A tryptophan in a loop near the start of the target chain stands out among the mostly helical residues of this site. The target is the DNA translocase FtsK from Paracoccaceae, possibly a single domain of it, and the binder is a 126-residue nanobody. All structures and changes in binding described here come from computation, and none has been checked by experiment.

Target sequence: MTNTWAMWSKEDLQYAAAVGLTVLAQRGSTAFIQRNLGLGYNDAARLVERMEVEGILSKPSAVGKRDVLVGARGGNQ

Starting nanobody: EVQLLESGGGLVQAGDSLRLSCAASGRISRTFYMGWFRQAPGKEREFVAAIRWRSGRTYYADSVKGRFTISRDNAKNTVYLQMNSLKPEDTAIYYCAASEDFFFLFILSPGYYNYWGQGTQVTVSS

Folding the sequences together gives this model.
Amino acid sequence: MTNTWAMWSKEDLQYAAAVGLTVLAQRGSTAFIQRNLGLGYNDAARLVERMEVEGILSKPSAVGKRDVLVGARGGNQ
Amino acid sequence: EVQLLESGGGLVQAGDSLRLSCAASGRISRTFYMGWFRQAPGKEREFVAAIRWRSGRTYYADSVKGRFTISRDNAKNTVYLQMNSLKPEDTAIYYCAASEDFFFLFILSPGYYNYWGQGTQVTVSS
């Protein structure tokens, strides 16, 4: 029987945390991810870019704002 | 409202290859993951492989890693499972599944998947 945690790399678990924070807070800035996960800018940017490719976050607007494209669990919308 | 139809199963000998197909139709725009599960007689349905539809990122059970490859064709809304170096223990009914949940940590669980195909039999003789 496969242990679920054994399947996931450290990078996958870090990404899962970033996704969870982003969706719960409905915020997807690089700075938000840096602060909440204690990461350097490049590592946080990589997670934000992965969320964009995977449809969690929009591309940034002209002012750098990104929309969260999936709803928080338990939301009314 | 998503329909899944598997094909490509059959009887083969150990060491052979097979390719399974899963054609998806209906309202697939909400699907984040598609995957394959299998069920041998007397056993629980077990995870084989999954793919995140948009990014193409793939995931495999340890028992098939290096032998099986999941892939997708977005234009045909079809997922494939290339099964190489088949062994008798790969004998099972193979099910295609689709999930509308975006959170990948639960893709190993059958309960994560909203839609299921009817299954296609794969039998590998020694």
């Amino acid at each position: 029987m496969t242990n679920t945690w054994a399947m996931w790399s450290k990078e996958d678990l870090q990404y899962a945390a970033a996704v969870g924070l982003t969706v719960l807070a409905q915020r997807g800035s690089t700075a938000f991810i840096q602060r909440n996960l204690g990461l350097g800018y490049n590592d946080a940017a990589r997670l934000v870019e992965r969320m964009e490719v995977e449809g969690i976050l929009s591309k940034p607007s002209a002012v750098g704002k990104r929309d969260v494209l999936v709803g928080a669990r338990g939301g009314n919308q | 409202e998503v329909q899944l139809l598997e094909s490509g199963g059959g009887l083969v000998q150990a060491g052979d290859s097979l390719r399974l197909s899963c054609a998806a139709s209906g309202r697939i725009s909400r699907t984040f993951y598609m995957g394959w599960f299998r069920q041998a007689p007397g056993k629980e349905r077990e995870f084989v492989a999954a793919i995140r539809w948009r990014s193409g990122r793939t995931y495999y059970a340890d028992s098939v890693k290096g032998r099986f490859t999941i892939s997708r064709d977005n234009a045909k809304n079809t997922v494939y499972l290339q099964m190489n170096s088949l062994k008798p223990e790969d004998t099972a009914i193979y099910y295609c599944a689709a999930s509308e949940d975006f959170f990948f940590l639960f893709i190993l669980s059958p309960g994560y998947y909203n839609y299921w195909g009817q299954g296609t039999q794969v039998t590998v003789s020694s």

Numbering runs sequentially along each chain and follows no antibody scheme. The tryptophan is target W8. At the start, the nanobody's CDR3 lays F102, F103, F104, L105, I107 and L108 across a largely nonpolar surface that includes target M7, W8, A16, V19 and V70. CDR2 meets a charged patch around target R50 and E54. Each round makes replacements in the nanobody and compares the variant with the working design, the best one so far.

## Round 1: positions 102 and 105

Is F102Y/L105P predicted to strengthen or weaken binding? It is predicted to weaken it. In CDR3, F102 lies against target V19, V23 and V70, and L105 against target W8 and A16. The variant cannot be placed reliably, so its contacts are unknown. A hydroxyl among valines may be costly, and proline may distort the loop. The starting design stays.

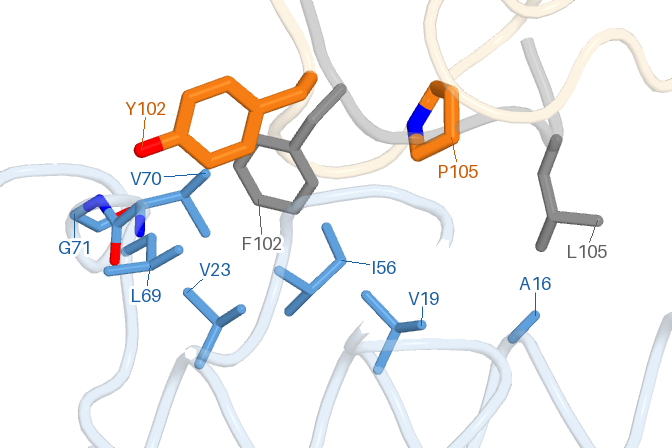
F102Y/L105P is overlaid on the earlier pose near target A16, V19, V23 and V70, with old side chains gray, new ones orange and target residues blue. Dashes in these pictures mark polar contacts in a single prediction; a bond that most other predictions lack is treated as absent in the text.

## Round 2: positions 30, 52 and 104

How does R30D/R52T/F104V compare: better binder, worse or equivalent? It is a better binder in the prediction. In CDR2, R52 hydrogen-bonds to the backbone of target E54, and the shorter T52 also finds a hydrogen bond to that residue. F104 spans target W8, D12, Y15 and A16, whereas V104 keeps only W8. Position 30 in CDR1 makes no lasting contact either way.

Elsewhere, nanobody Y59 gains a hydrogen bond to target R50, and L105 reaches target L13. Smaller side chains may let the loops settle closer, though no single replacement can take the credit. All three enter the working design.

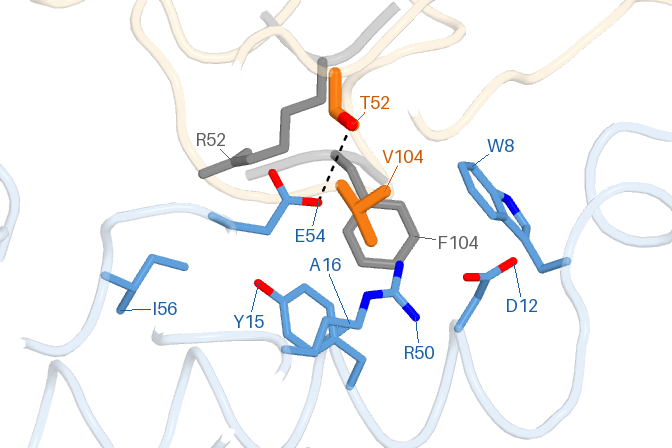
F104V and R52T are shown with target W8, D12, Y15, A16 and E54.

## Round 3: positions 102 and 105

Does F102Y/L105V make the nanobody stick better? No, predicted binding gets worse. Y102 keeps the phenylalanine's contacts with target V19, V23, I56 and V70 and adds a hydrogen bond to the backbone of G71. However, V105 gives up target W8, L13 and A16 for W5, and framework F47 loses target M7. The lost leucine contacts probably outweigh the new bond, and the variant is dropped.

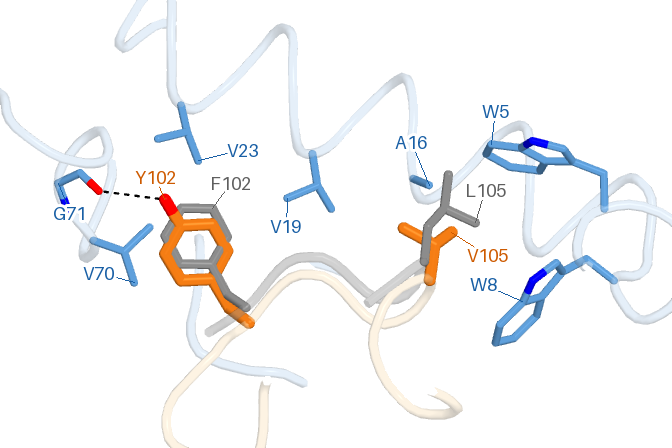
F102Y/L105V is shown with target W5, W8, A16, V19 and G71.

## Round 4: positions 55, 103 and 105

Should S55F/F103K/L105M strengthen or weaken binding? It is predicted to weaken it greatly, and no dependable pose emerges. In the working design, S55 of CDR2 hydrogen-bonds to target E54, which phenylalanine's side chain cannot do. Lysine puts a charge where F103 meets target V19 and G20, and methionine alters the shape fitted to target W8, L13 and A16. Any of these could contribute, and none is kept.

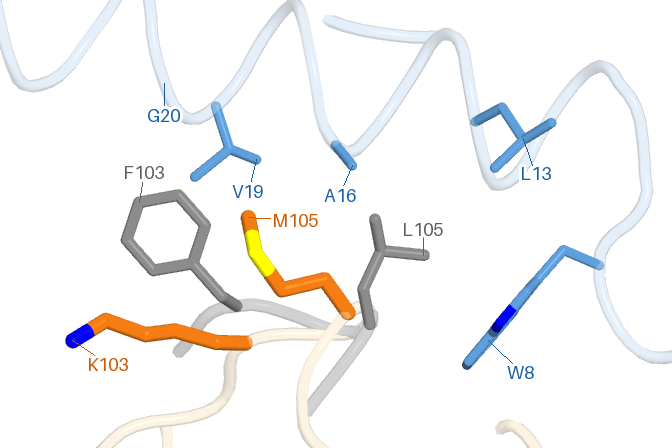
L105M and F103K are overlaid on the earlier pose beside target W8, L13, A16, V19 and G20.

## Round 5: positions 101 and 102

Is D101G/F102V a better, worse or equivalent binder? The prediction is a better one. D101 in CDR3 has no stable partner, and G101 only grazes target G74. V102 retains target V19 and I56 but gives up V23 and V70, so added contact does not explain the gain. Removing a charge or freeing the loop backbone may help, while valine keeps position 102 nonpolar. Both replacements are carried forward.

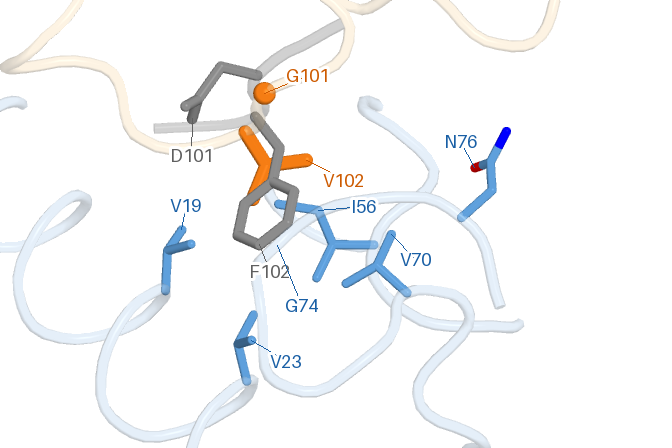
D101G/F102V is shown with target V19, V23, I56, V70 and G74.

## Round 6: positions 55 and 59

Does S55R/Y59M improve binding? No, predicted binding is far worse, and the variant has no trustworthy placement. Y59 in CDR2 rests against target W8 and hydrogen-bonds to target R50, and methionine has neither its ring nor its hydroxyl. Arginine could in principle pair with target E54, but may be too long to stand in for S55. The working design is unchanged.

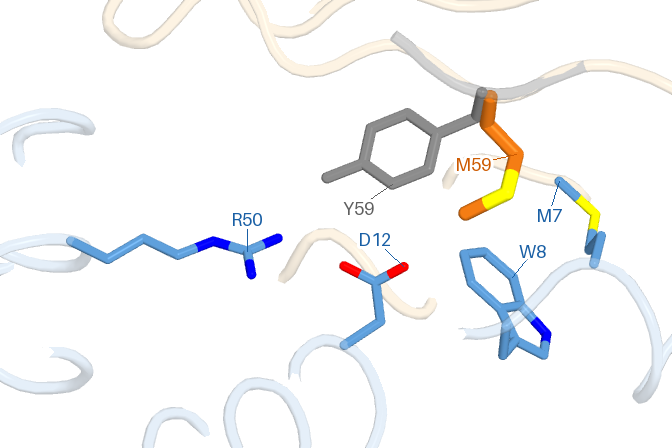
Y59M is overlaid on the earlier pose near target M7, W8, D12 and R50.

## Round 7: positions 55 and 104

Is S55V/V104Y expected to strengthen or weaken binding? It is expected to weaken it sharply, with no reliable pose. Valine removes the S55 hydroxyl that bonds to target E54. Tyrosine brings a ring back where V104 now fits against target W8 and A16, which may crowd the present arrangement. Neither is kept.

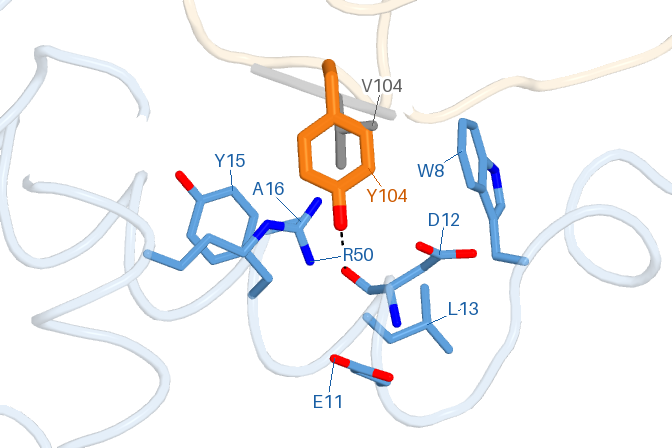
V104Y is shown with target W8, D12, Y15 and A16.

## Round 8: positions 59 and 108

How does Y59W/L108H rate: better, worse or equivalent? It is about equivalent in predicted binding. W59 trades target W8 and R50 for M7 and a hydrogen bond to D12. H108 in CDR3 keeps the leucine's contacts with target M7 and W8 but loses T4. The backbone of nanobody V104 gains a hydrogen bond to target W8, while T52 loses its bond to target E54. Gains and losses appear to cancel, and the working design stays.

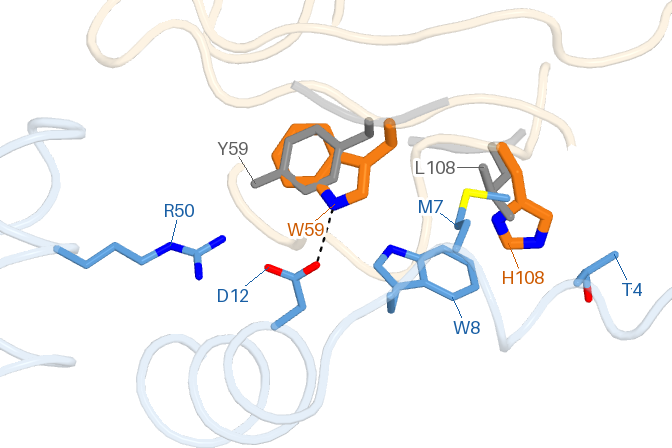
Y59W/L108H is shown with target T4, M7, W8, D12 and R50.

## Round 9: positions 55, 102 and 107

Does S55R/V102Q/I107P help the nanobody hold on? No, it makes predicted binding much worse, and the pose is unresolved. Arginine again displaces the serine bonded to target E54. Glutamine brings a polar amide to target V19 and I56, and proline replaces a CDR3 isoleucine that leans on target W8. Each is a plausible liability, and the variant is set aside.

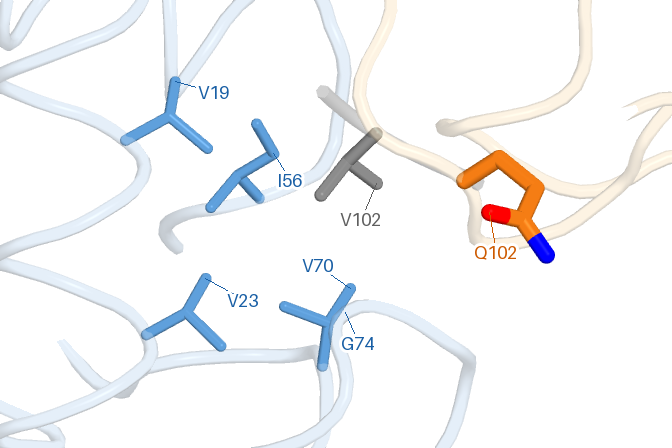
V102Q is overlaid on the earlier pose near target V19, V23, I56 and V70.

## Round 10: positions 29 and 102

Is S29T/V102E predicted to strengthen or weaken binding? It is predicted to weaken it greatly, leaving no credible pose. S29 in CDR1 has no regular target contact, and threonine is a mild change. The likelier cause is glutamate at 102, since burying a charge against target V19 and I56 means stripping away its water. Both replacements are dropped.

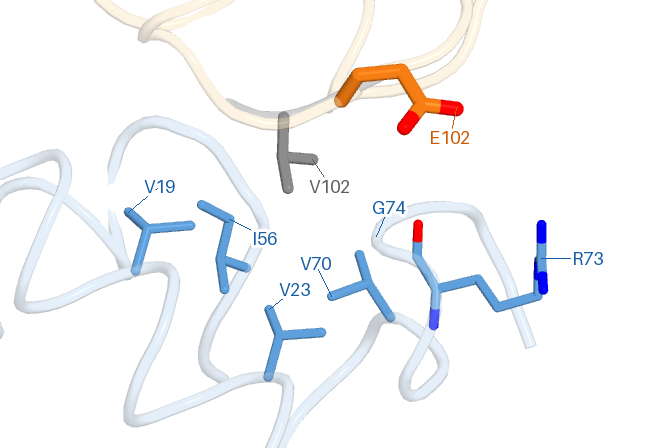
V102E is overlaid on the earlier pose near target V19, V23, I56 and V70.

## Round 11: positions 102 and 103

Is V102P/F103N better, worse or equivalent? It is a worse binder in the prediction. P102 keeps target V19 and I56 and adds V70. F103 only brushes target G20, whereas N103 touches A16 and V19 and hydrogen-bonds to the A16 backbone. Despite these gains, nanobody T52 loses its bond to target E54 and L105 loses target L13. Proline may shift the loop, but the contacts do not settle the cause. The working design stays.

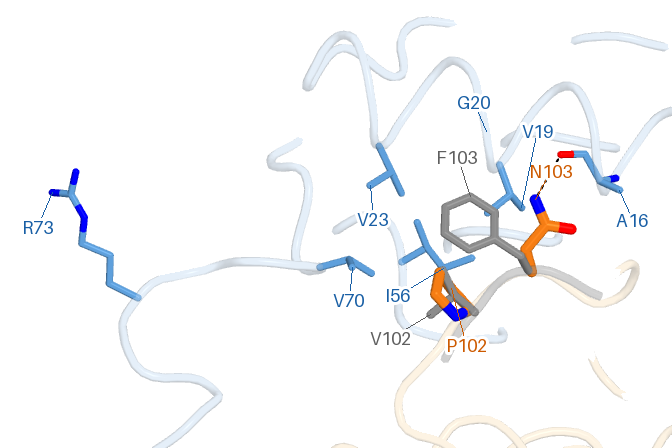
V102P/F103N is shown with target A16, V19, G20, I56 and V70.

## Round 12: positions 33, 55 and 108

Does Y33N/S55L/L108V tighten binding? No, predicted binding falls a long way, and the variant cannot be positioned with confidence. Y33 in CDR1 only skims target Y15, so it has little direct contact to lose. Leucine at 55 cannot supply the hydrogen bond to target E54, and valine may be too short to span target T4, M7 and W8 as L108 does. Nothing is carried forward.

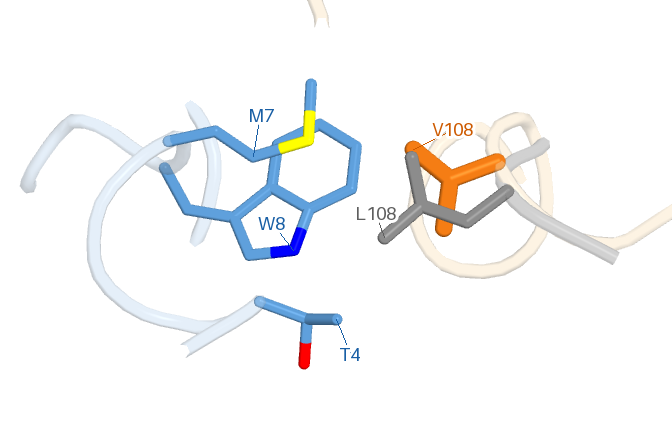
L108V is overlaid on the earlier pose beside target T4, M7 and W8.

## Round 13: positions 52, 102 and 104

Should T52R/V102P/V104F strengthen or weaken binding? It is predicted to weaken it severely, with no dependable pose. Two of these replacements restore starting residues, putting bulk back against target E54 and against target W8 and A16. That fits the idea that smaller side chains help in round 2, although proline beside target V19 and I56 may share the blame. The variant is dropped.

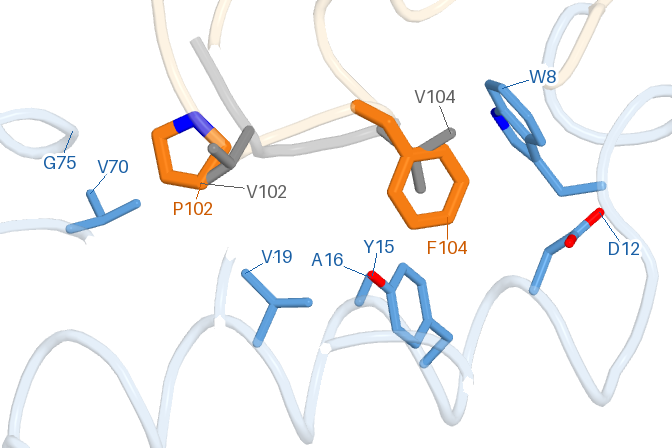
V102P and V104F are shown with target W8, Y15, A16, V19 and V70.

## Round 14: positions 52, 105 and 108

How does T52G/L105F/L108F compare: better, worse or equivalent? It is modelled as a far worse binder. G52 loses the threonine's hold on target E54. F105 only grazes target W5, W8 and A16, while F108 preserves the leucine's contacts. Nanobody Y59 and I107 both lose target W8, and V102 loses target V19, suggesting that the added bulk unseats the nonpolar contacts. A new salt bridge from nanobody R57 to target D12 does not make up the loss, and the working design stays.

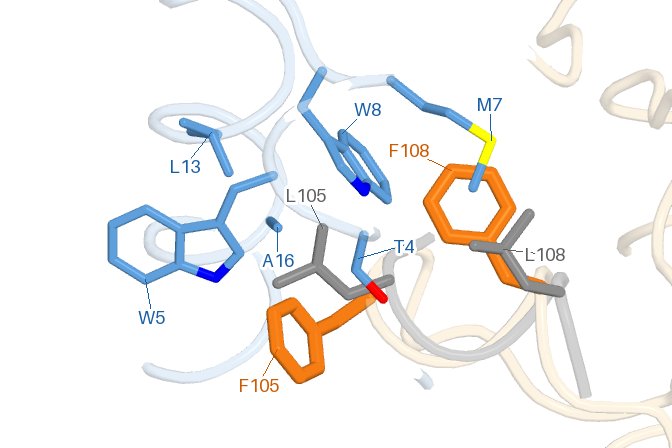
L105F and L108F are shown with target T4, W5, M7, W8 and A16.

## Round 15: positions 54, 57 and 107

Does R54H/R57T/I107L make the nanobody stick better? No, predicted binding is far worse. In CDR2, H54 keeps the arginine's contacts with target E54 and G55. T57 removes a positive charge from beside target R50 and hydrogen-bonds to target E54, and L107 still touches target W8. These contacts do not explain the drop, though losing two arginines near an acidic residue might matter. The variant is not kept.

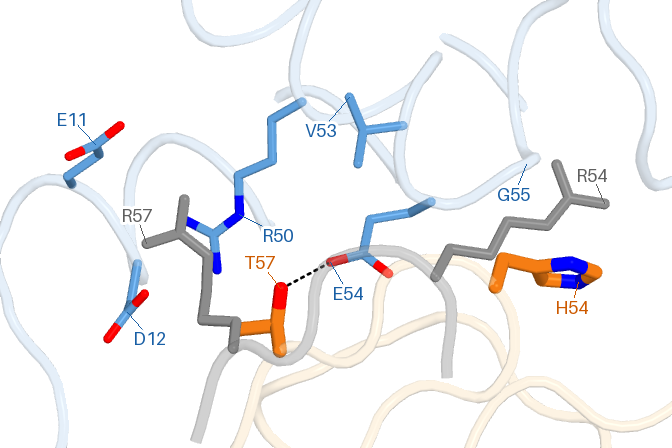
R54H and R57T are shown with target R50, E54 and G55.

## Round 16: positions 52 and 105

Is T52Y/L105I expected to strengthen or weaken binding? It is expected to weaken it greatly. Y52 hydrogen-bonds to the backbone of target E54, as the starting arginine does. I105 keeps target W8 and A16 but swaps L13 for W5. Nanobody R54 loses target E54, and V102 moves from target V19 toward V70. A larger residue at 52 and earlier branching at 105 may shift both loops, though the contact changes look modest for so large a loss. Neither is kept.

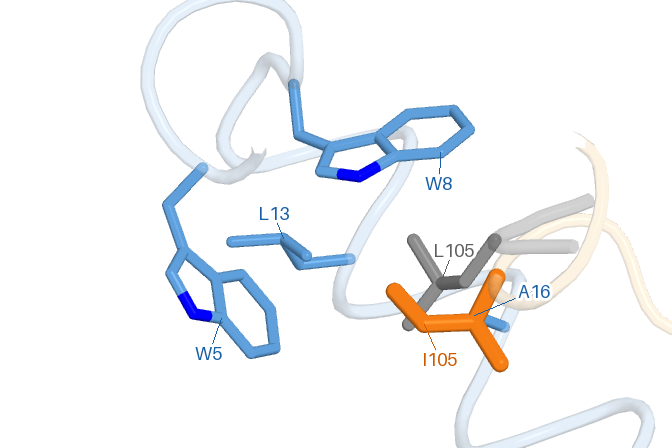
L105I is shown with target W5, W8, L13 and A16.

## Round 17: positions 53 and 103

Is W53R/F103Q a better, worse or equivalent binder? It is predicted to be better. Position 53 in CDR2 has no consistent target contact with either side chain. Where F103 only brushes target G20, Q103 rests against target A16 and hydrogen-bonds to its backbone. Nanobody Y59 gains target M7, while L105 loses target L13.

The new bond is an appealing explanation, but N103 bonds to the same backbone in the weaker variant of round 11, and an indirect effect of R53 remains possible. Both replacements join the working design.

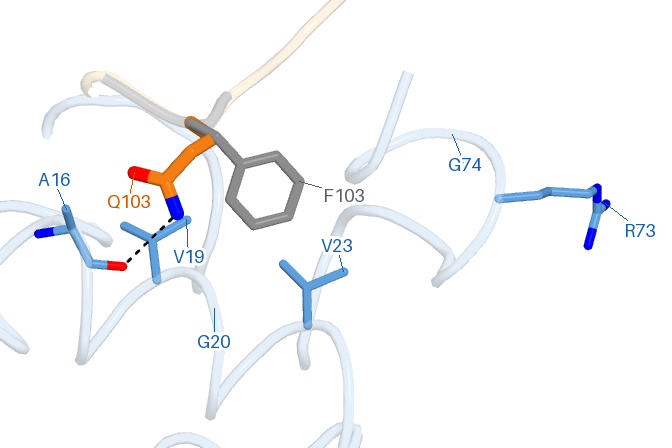
F103Q is shown with target A16, V19, G20 and V23.

## What this target wants

The best design overall is the one from round 17, carrying R30D/R52T/W53R/D101G/F102V/F103Q/F104V. Its predicted binding is far better than that of the starting nanobody, and its modelled interface is moderately confident.

Final nanobody: EVQLLESGGGLVQAGDSLRLSCAASGRISDTFYMGWFRQAPGKEREFVAAITRRSGRTYYADSVKGRFTISRDNAKNTVYLQMNSLKPEDTAIYYCAASEGVQVLFILSPGYYNYWGQGTQVTVSS

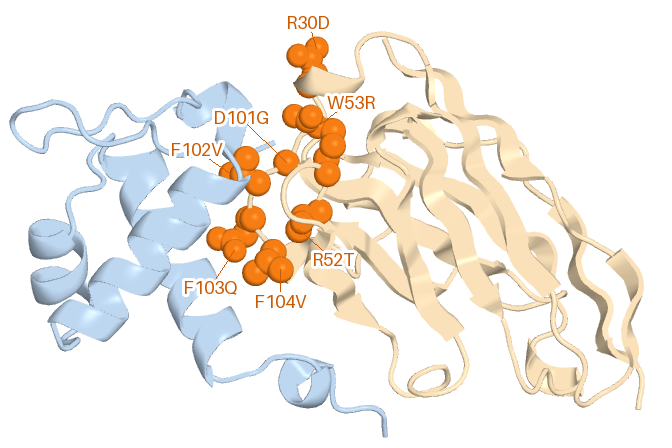
The final complex shows the target in pale blue and the nanobody in pale orange, with side chains that differ from the start as orange spheres.

The predictions favor aliphatic side chains gathered around target W8: nanobody V104, L105, I107 and L108, supported by Y59, with F47 against target M7. Every variant that replaces L105 fares worse, as do those returning a ring to 104. Positions 59 and 108 look more forgiving, since they accept tryptophan and histidine together. Toward target V19 and I56, the predictions favor a nonpolar residue such as valine at 102, next to G101. Position 103 can be polar, with glutamine reaching the backbone of target A16.

At target E54, the predictions favor small hydroxyl-bearing side chains, nanobody T52 and S55, with R54 and R57 left in place. They argue against larger or nonpolar residues at 55, polar or charged ones at 102, and proline at the CDR3 positions tried. Because the replacements always come in groups, these preferences are inferences from recurring patterns. Throughout, an extra contact or hydrogen bond is no guarantee of better predicted binding.